The starting design was a 117-residue nanobody (VHH) modelled against dehydrogenase/reductase SDR family member 4, where it sat across a patch of loops and adjoining helix. All structures and binding changes described here were computational predictions, and none was observed experimentally.

Target sequence: MSTASSAKKLAGKVAIVTGSTEGIGYAIAERLAQDGAKVVVSSRKEDKVNQATSRLAAQGLDVIGAPCHVGKAEDRANLIKLVIDKLGGIDILVSNAGMNPVMAPVLDTPEAAWDKIFDINVKSAFLLTKEIVPHLEKRGGGSIVYVSSIAAYQSFPLLGAYSVSKTALLGLTRAVAEQVAPLNIRVNCIAPGIIKTKFSEALWKEPSIEAAILPQVPQKRLGTPEDCAGVVSFLVSDDARYVTGENVPVAGGFFCKL

Starting nanobody: QLQLVESGGGLVQAGGSLRLSCTASGSSVSMGWFRQGPGKEREFVAVIGRVAGRAYYVDSVKGRFTISRDNAKNTLYLQMNSLKSEDTAVYYCAASVYEDDEWYIYWGKGTRVTVSS

A model of the two together, with the target as the first chain:
């Protein structure tokens, strides 16, 4: 009936957000820290990690930085060790690191590019999950969120192999959720639509792709990284305690037709 | 570094036709055309892949523009028919390349198309 608590909803939680030095990942890291979590800001470039961590710390947020190339086993091991040593455990993983999509229909994708897209977007998410689940179990449970894309639901000719890799994350979500549910670990996925980020500005905001896609968005605007962050904040909170194995589009109504 | 050189722009009356060309200095994953009209944002026009020659167009040019490529000449074409004043723009060739575990987009310097009424 009354407001049950004035405590921040993620107080005492430790969260790792990969690919979190800019864009959607940065907004997620910022929001989880505002919600009271201790947040690890991570990406492959140390200078970008330091910059993002300093910006968030200047806001009084409880963050540390950890450079990590998610495709490298040693980097993943070092990331986990750092978090355990400094923060004592892991409660939340947001797997957002991913390879940039570039203008490439699926059959025009060079084999090496295909391998790299899958290595970073799918295999690294799987391996990091596998490596982190024991630590979530030691904490008595936890939450994992994968960041996919609306490209997982609909073919975009310019996003070929990227679309396939993002579709694979939908399957990974369900398979992992089923396996780890007995451990009190929830696993969900968000599928962002067209989101304004520095990452997407070079590809989407300047070109007519935005103009061709925007009429298909019932809310008649591009999303923001904060739109995604709010959904992740819900998904990792106790309010989502009966939500697992779900894929949540964050796309302004892009799919509401039928 | 891949170099892209456009040609074939010019002044044409509404209802007329132009054929743009773009010659690439080497291989690419895919190639396409973009355009930027006066006071407007750059917009996607068309792209064609190497496999099966699959082409994708922005709706405003469907049925009027045809993208094609000549792999032997490393050349991309845009056949523009039934031109309208709204088609007035600088047209840019773009190519995507994957090397050293990175994607790159290379751009030409553009060729101007002016459609007079």
């Amino acid at each position: 009936m009354s407001t049950a608590s004035s405590a921040k909803k993620l107080a005492g939680k430790v969260a790792i957000v990969t690919g979190s030095t800019e864009g959607i990942g940065y907004a997620i890291a910022e929001r989880l820290a505002q919600d009271g979590a201790k947040v690890v800001v991570s990406s492959r470039k140390e200078d970008k990690v330091n910059q993002a961590t300093s910006r968030l710390a200047a806001q009084g947020l409880d963050v540390i930085g950890a450079p990590c190339h998610v495709g490298k086993a040693e980097d993943r091991a070092n990331l986990i060790k750092l978090v355990i040593d400094k923060l004592g455990g892991i409660d939340i993983l947001v797997s957002n690191a991913g390879m940039n999509p570039v203008m490439a229909p699926v059959l025009d994708t060079p084999e090496a590019a295909w391998d790299k897209i899958f290595d970073i977007n799918v295999k690294s998410a799987f391996l990091l999950t596998k490596e982190i689940v024991p630590h979530l179990e030691k904490r008595g449970g936890g939450s994992i969120v994968y960041v996919s894309s609306i490209a997982a639901y609909q073919s975009f000719p310019l996003l070929g192999a990227y679309s396939v890799s993002k579709t694979a994350l939908l399957g990974l979500t369900r398979a992992v959720a089923e396996q780890v549910a007995p451990l009190n670990i929830r696993v969900n996925c968000i599928a962002p639509g067209i989101i304004k980020t520095k990452f997407s500005e070079a590809l989407w905001k300047e070109p007519s792709i935005e103009a061709a896609i925007l009429p298909q968005v019932p809310q008649k605007r591009l999303g923001t990284p904060e739109d995604c962050a709010g959904v992740v904040s819900f998904l990792v909170s106790d309010d989502a305690r009966y939500v697992t194995g779900e894929n949540v589009p964050v796309a302004g109504g892009f799919f509401c037709k039928l | 570094q891949l170099q892209l050189v456009e040609s074939g722009g010019g002044l044409v009356q509404a209802g007329g036709s132009l054929r743009l060309s773009c010659t690439a200095s080497g291989s690419s994953v895919s190639m396409g055309w973009f355009r930027q009209g006066p006071g407007k944002e750059r917009e996607f026009v068309a792209v064609i892949g190497r496999v099966a020659g699959r082409a994708y167009y922005v709706d405003s040019v469907k049925g009027r523009f045809t993208i094609s490529r000549d792999n032997a000449k490393n050349t991309l074409y845009l056949q523009m028919n039934s031109l309208k004043s709204e088609d007035t723009a600088v047209y840019y060739c773009a190519a995507s390349v994957y090397e050293d575990d990175e994607w790159y987009i290379y751009w030409g310097k553009g060729t101007r198309v002016t459609v007079s009424s």

Residues were numbered sequentially along each chain, not by an antibody scheme. Binder Phe34, Val47 and Ser96 gathered around target Met103, whose backbone formed hydrogen bonds with binder Ser30 and Ser96. Binder Trp103 and Ile105 covered target Val102, while the backbone of binder Arg50 and Val51 bonded to target Asp108. Binder Tyr98 lay against target Met99, Ala112 and Ala113, and binder Asp101 and Glu102 formed salt bridges with target Lys116 and Arg44, respectively.

The first candidate, p.Ser96Ile/p.Asp101Glu/p.Trp103Tyr, was predicted to diminish binding greatly. It removed the hydroxyl that bonded to target Met103, lengthened the acid paired with target Lys116, and shrank the ring lying on target Val102, Ala104 and Ala113. No reliable complex emerged, so the loss could not be traced to any one mutation.

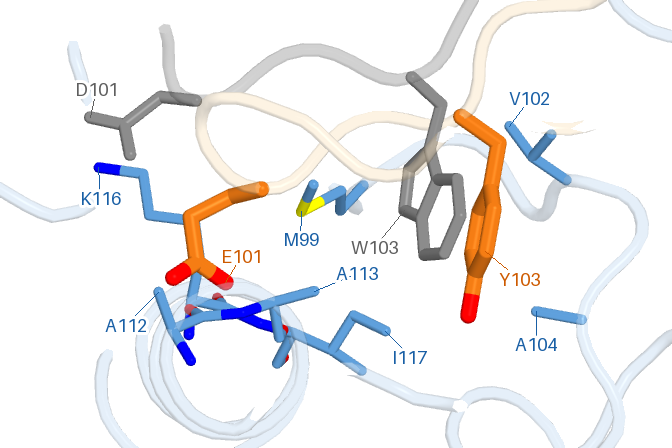
Binder p.Trp103Tyr/p.Asp101Glu overlaid on the earlier pose near target Val102, Ala113 and Lys116, with old side chains gray, new ones orange and target residues blue. Throughout, dashed lines are the polar contacts of just the one model drawn; the text follows the consensus of the predictions, so the two can differ.

With p.Val29Glu/p.Ser96Asp/p.Trp103Tyr, predicted affinity fell steeply. Binder Val29 had rested on target Asp108 and Pro110, and binder Ser96 on target Met103. The new arrangement was uncertain, but an acid beside target Asp108 might have been repelled, and one against the methionine would probably have been costly to strip of water.

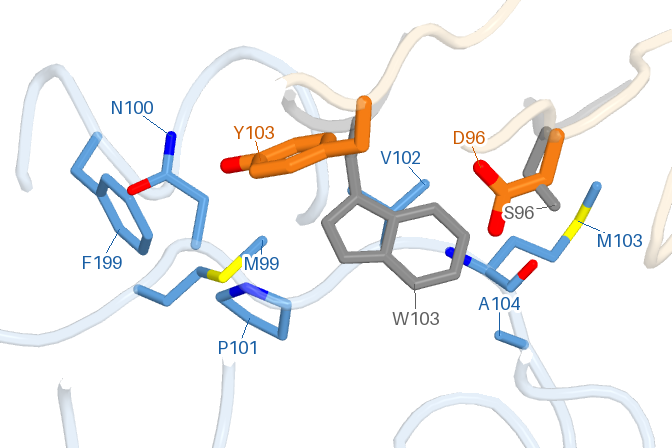
Binder p.Trp103Tyr/p.Ser96Asp laid onto the earlier pose beside target Val102, Met103 and Ala104.

The candidate p.Ala94Ile/p.Ala95Met/p.Trp103Leu was predicted to be very harmful. Both binder alanines had only grazed target Met103, whereas the tryptophan had offered a broad face to target Val102, Ala104 and Ala113. Crowding or loss of the ring could have been responsible, though the binder could not be placed well enough to tell.

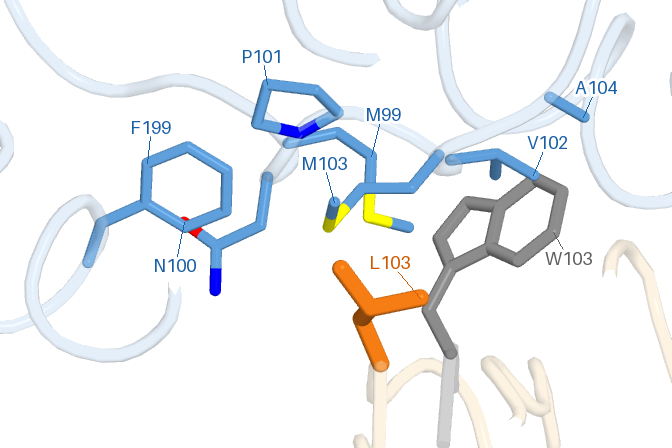
Binder p.Trp103Leu with the target loop from Met99 to Ala104.

Predicted affinity held about level with p.Ser30Thr/p.Arg50Lys/p.Trp103Phe. Binder Thr30 kept the hydrogen bond to target Met103 and added packing against that residue and target Pro105. Binder Lys50 preserved the bond to target Asp108, which used the binder's backbone. Binder Phe103 still covered target Val102 and Ala113, trading Ala104 for Met99. These conservative replacements seemed harmless together, but the starting nanobody remained the working design.

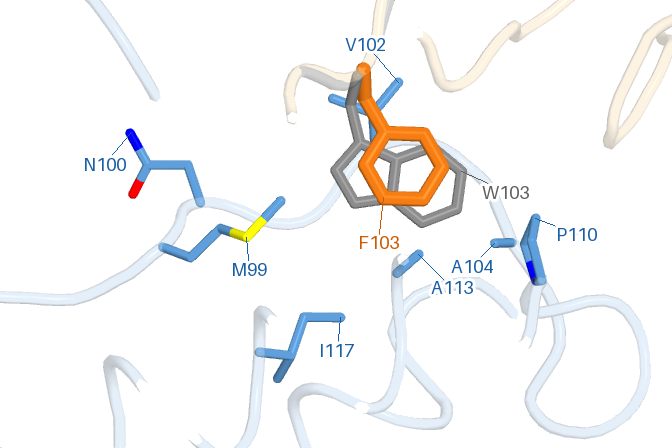
Binder p.Trp103Phe among target Met99, Val102, Ala104 and Ala113.

Next came p.Gly32Leu/p.Ser96Phe/p.Ile105Met, and predicted affinity fell sharply. Binder Gly32 had lain at the edge of target Met103, binder Ser96 had bonded to its backbone, and binder Ile105 had touched target Val102. None of the new side chains could replace the serine's hydrogen bond, a possible cause that went unconfirmed for lack of a trustworthy pose.

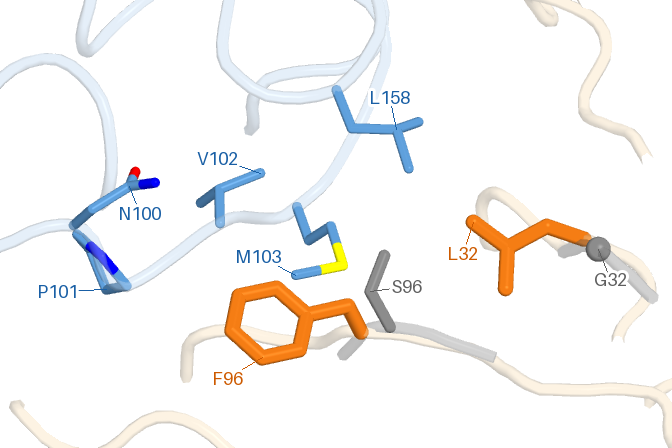
Binder p.Ser96Phe/p.Gly32Leu near target Val102, Met103 and Leu158.

The combination p.Ser30Thr/p.Gly49Arg/p.Arg50Tyr/p.Tyr104Gly was predicted to diminish binding severely, and its docking was unresolved. Binder Gly49 had brushed target Pro105 and Asp108, so a long arginine there might have disturbed the neighbouring backbone bond from binder position 50. Binder Tyr104 had made no lasting target contact, although glycine could have loosened its loop.

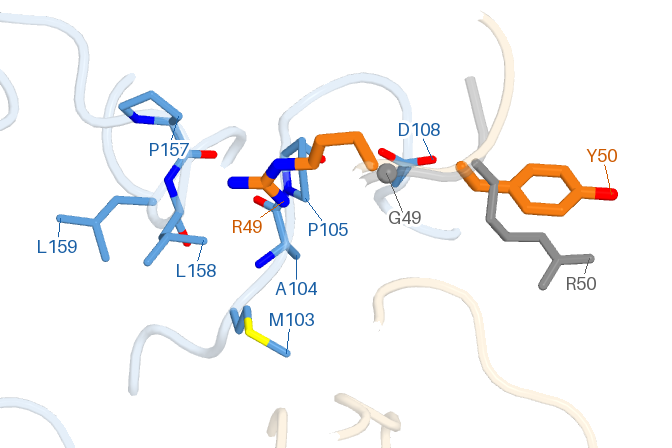
Binder p.Arg50Tyr/p.Gly49Arg superimposed on the earlier pose near target Pro105, Asp108 and Pro157.

For p.Ala95Tyr/p.Ser96Glu/p.Tyr98Leu, predicted affinity fell. The mutations put bulk and charge at positions that had adjoined target Met103, and removed the ring that had spanned target Met99, Ala112 and Ala113. Small alanines can leave a helix face open to a flat ring, which leucine perhaps covered less well, but the model gave no dependable geometry.

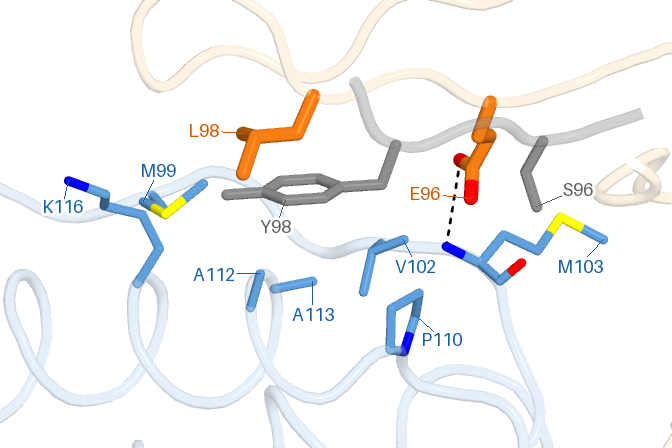
Binder p.Tyr98Leu/p.Ser96Glu with target Met99, Met103, Ala112 and Ala113.

The mutations p.Ala94Leu/p.Ala95Gly/p.Tyr98Asn/p.Ile105Phe were predicted to be strongly harmful. A short polar asparagine seemed a poor substitute for the ring on target Met99, Ala112 and Ala113. However, the binder residues beside target Met103 and Val102 changed too, and no credible complex was available to separate the effects.

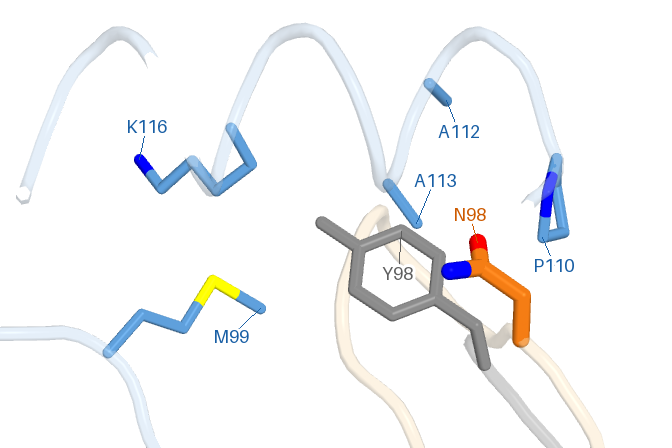
Binder p.Tyr98Asn placed on the earlier pose by target Met99, Ala112 and Ala113.

With p.Arg50Lys/p.Val51Phe/p.Arg54Thr, predicted affinity rose. Binder positions 50 and 51 kept their backbone bonds to target Asp108, and Phe51 lay against target Leu107 as the valine had. Binder position 54 had no stable target contact before or after. The larger ring may have covered the leucine more fully, but the unchanged partners did not explain the gain. This candidate became the working design.

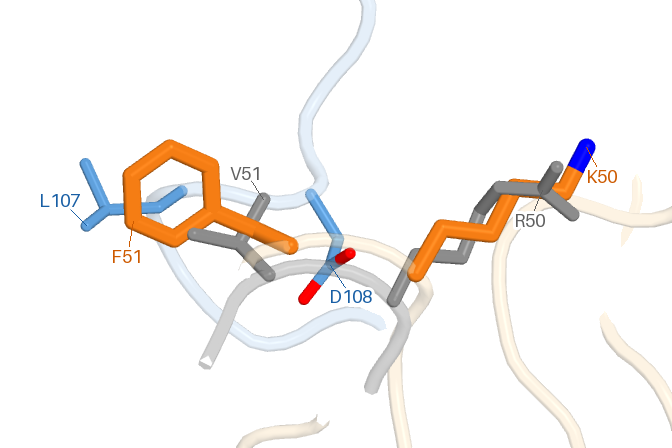
Binder p.Val51Phe/p.Arg50Lys beside target Leu107 and Asp108.

On that background, p.Ser30Met/p.Phe51Asp/p.Glu102Gln/p.Tyr104Trp was predicted to diminish binding greatly. It removed a hydroxyl bonded to target Met103 and neutralized the partner of target Arg44. It also replaced the ring on target Leu107 with an acid close to target Asp108. Any of these could have contributed, and the binder found no convincing placement.

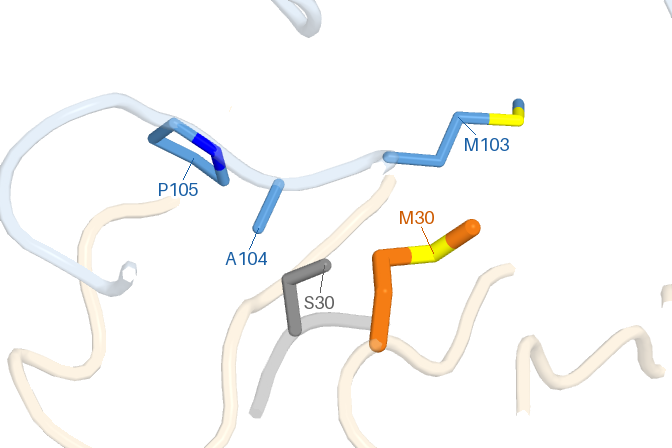
Binder p.Ser30Met next to target Met103, Ala104 and Pro105.

The candidate p.Gly49Ile/p.Phe51His/p.Ile105Leu brought a large fall in predicted affinity. Isoleucine added a branched side chain where binder Gly49 had skimmed target Asp108, histidine offered target Leu107 a more polar ring, and leucine reshaped binder position 105. Crowding and poorer nonpolar packing were plausible causes, though the new contacts could not be established.

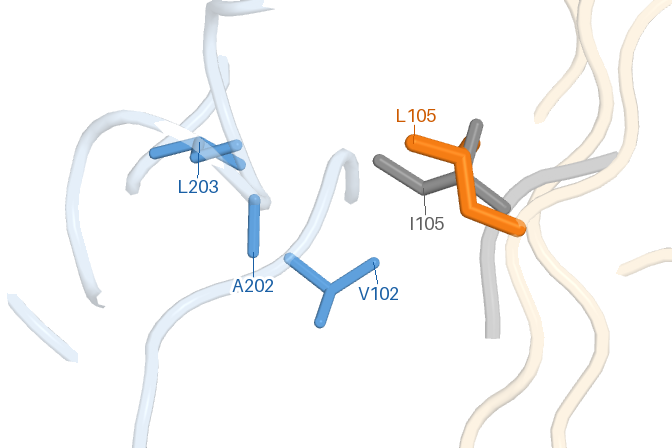
Binder p.Ile105Leu overlaid on the earlier pose near target Val102, Ala202 and Leu203.

The set p.Ser28Tyr/p.Ser30Thr/p.Ala52Val/p.Tyr98Trp was predicted to boost binding. Binder Trp98 retained the contacts with target Met99, Ala112 and Ala113 and also reached Lys116, whose long aliphatic stem can lie against a ring. Binder Thr30 packed against target Met103 and Pro105 in place of the serine's hydrogen bond, while binder positions 28 and 52 still had no persistent partner. Broader packing may have accounted for the gain, and all four mutations entered the working design.

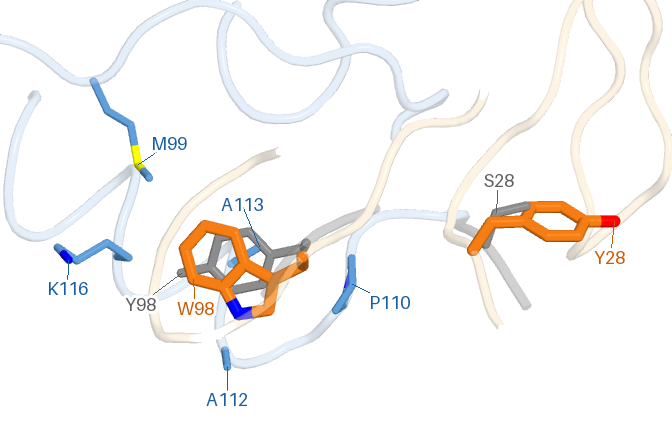
Binder p.Tyr98Trp/p.Ser28Tyr, shown with target Met99, Ala112, Ala113 and Lys116.

Then p.Gly32Tyr/p.Ser96Ile/p.Trp98Phe was predicted to be helpful. Binder Ile96 gave up the serine's bond to the backbone of target Met103 and only lightly met target Val102, Ala104 and Leu203. Binder Tyr32, however, now bonded to that backbone and leaned on target Leu203, where glycine had offered almost no contact. Binder Phe98 kept the tryptophan's partners.

The pose also shifted. Binder Thr30 left target Met103 and hydrogen-bonded to target Asp108, binder Phe34 moved from target Met103 to Leu203, and target Leu158 gained binder Tyr56 while losing binder Phe44. Tyr32 appeared to have taken over the serine's role, which could explain why Ile96 was tolerated here, although neither was tested alone. All three mutations were carried forward.

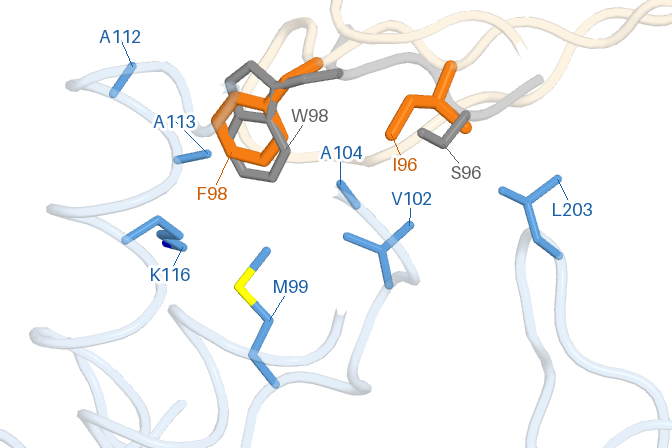
Binder p.Trp98Phe/p.Ser96Ile among target Met99, Val102, Ala113, Lys116 and Leu203.

Predicted affinity fell far with p.Val29Gly/p.Lys50Asn/p.Tyr56Asn. Binder Val29 had touched target Asp108 and Pro110, and binder Tyr56 had covered target Pro105, Pro157 and Leu158. Losing that nonpolar surface seemed a likelier cause than the change at binder position 50, which bonded through its backbone, but there was no secure pose to check this against.

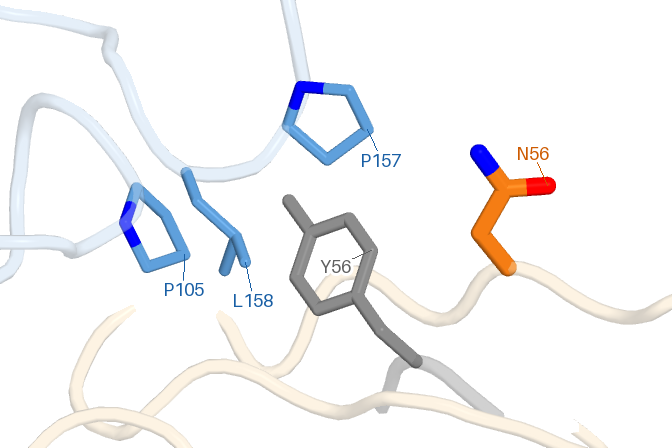
Binder p.Tyr56Asn facing target Pro105, Pro157 and Leu158.

The candidate p.Tyr32Gly/p.Phe51Val/p.Ile96Leu was predicted to be harmful. Binder Gly32 lost the tyrosine's contacts with target Met103 and Leu203, and binder Leu96 packed against target Val102 without restoring the hydrogen bond. Binder Val51 kept the same partners as the phenylalanine. Elsewhere, binder Phe44 regained target Leu158, but binder Phe34 and Phe98 parted from target Leu203 and Met99, respectively. The result fitted an important role for Tyr32 without isolating it.

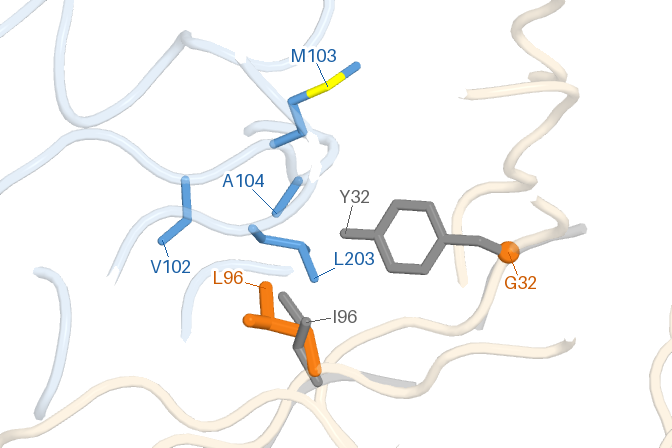
Binder p.Ile96Leu/p.Tyr32Gly around target Val102, Met103 and Leu203.

With p.Val29Thr/p.Phe51Ser/p.Phe98Gly/p.Asp101Pro, predicted affinity fell drastically. The rings on target Leu107 and on target Met99, Ala112 and Ala113 were gone, as was the charge paired with target Lys116. Glycine and proline might also have altered the shape of their binder loop. The model could not settle on a complex.

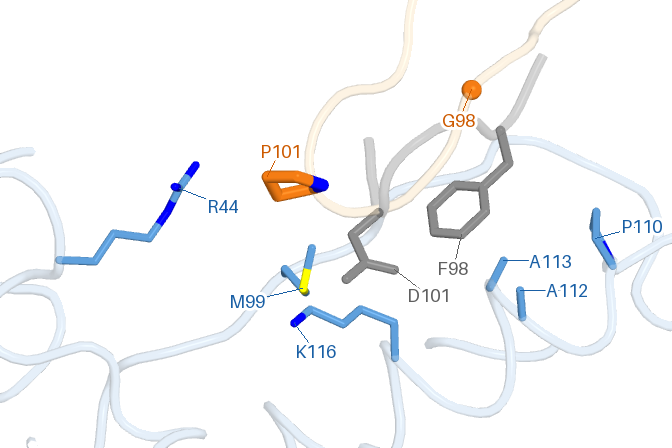
Binder p.Phe98Gly/p.Asp101Pro near target Arg44, Met99, Ala113 and Lys116.

The combination p.Phe51Thr/p.Ile96Arg/p.Ile105Asp was predicted to diminish binding. Binder Thr51 kept the earlier contacts and added hydrogen bonds to target Asp108 and the backbone of target Leu107, while binder Arg96 lay against target Val102. But binder Asp105 lost the isoleucine's contact with target Leu203, binder Thr30 released target Asp108, and binder Phe98 drew away from target Met99 and Lys116. The added polar bonds apparently did not repay those losses.

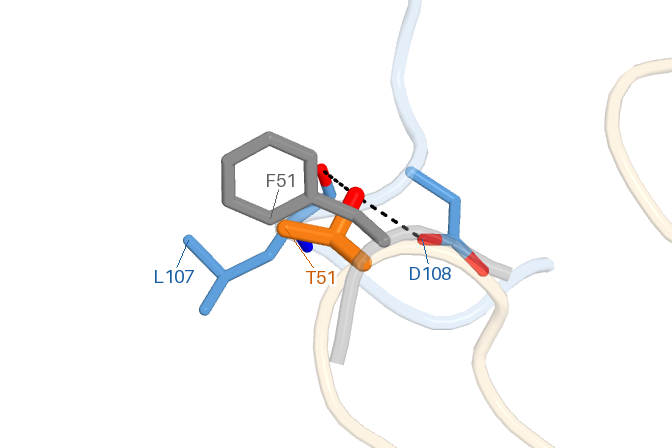
Binder p.Phe51Thr alongside target Leu107 and Asp108.

The best design overall was therefore the working design carrying p.Ser28Tyr/p.Ser30Thr/p.Gly32Tyr/p.Arg50Lys/p.Val51Phe/p.Ala52Val/p.Arg54Thr/p.Ser96Ile/p.Tyr98Phe. Its predicted affinity was far above that of the start. Its interface was modelled with confidence, keeping the original salt bridges and including another between binder Glu41 and target Lys205.

Final nanobody: QLQLVESGGGLVQAGGSLRLSCTASGSYVTMYWFRQGPGKEREFVAVIGKFVGTAYYVDSVKGRFTISRDNAKNTLYLQMNSLKSEDTAVYYCAAIVFEDDEWYIYWGKGTRVTVSS

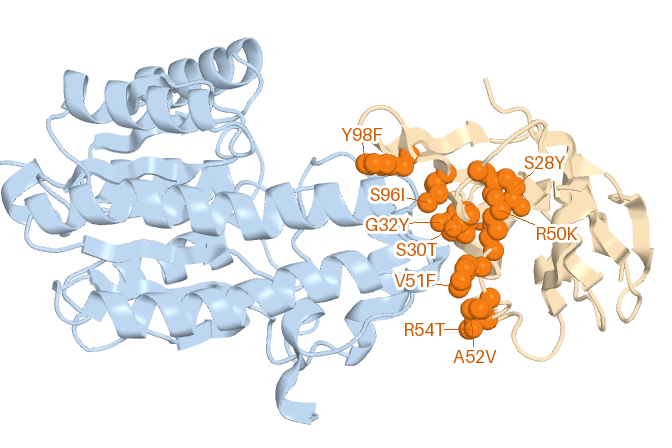
The whole final complex, with the target pale blue, the binder pale orange and side chains that differ from the start as orange spheres.

Taken together, the predictions favored a binder that covered this target's nonpolar patches while hydrogen-bonding to the backbone of target Met103 and to target Asp108. Every working design offered that backbone a hydroxyl, finally from binder Tyr32, which also joined binder Phe34 and Ile105 on target Leu203. Target Asp108 was met by binder Thr30 and the backbone of binder positions 50 and 51. Aromatic rings were favored at binder position 98, over target Met99, Ala112, Ala113 and Lys116, and at binder position 103, over target Val102 and Ala113. Binder position 51 suited a hydrophobic side chain, phenylalanine in the best design, against target Leu107. The favored designs also kept binder Val29 by target Pro110, binder Val47 and Tyr56 by target Leu158 and Pro157, and acids at binder positions 101 and 102 for target Lys116 and Arg44.

The predictions disfavored candidates that put charge at binder positions 29, 51, 96 or 105, added bulk at 49, 94 or 95, removed the rings at 56, 98 or 103, or dropped Ser96 without another partner for the target backbone in its place. Because every candidate combined several mutations, these preferences described combinations more firmly than any single residue.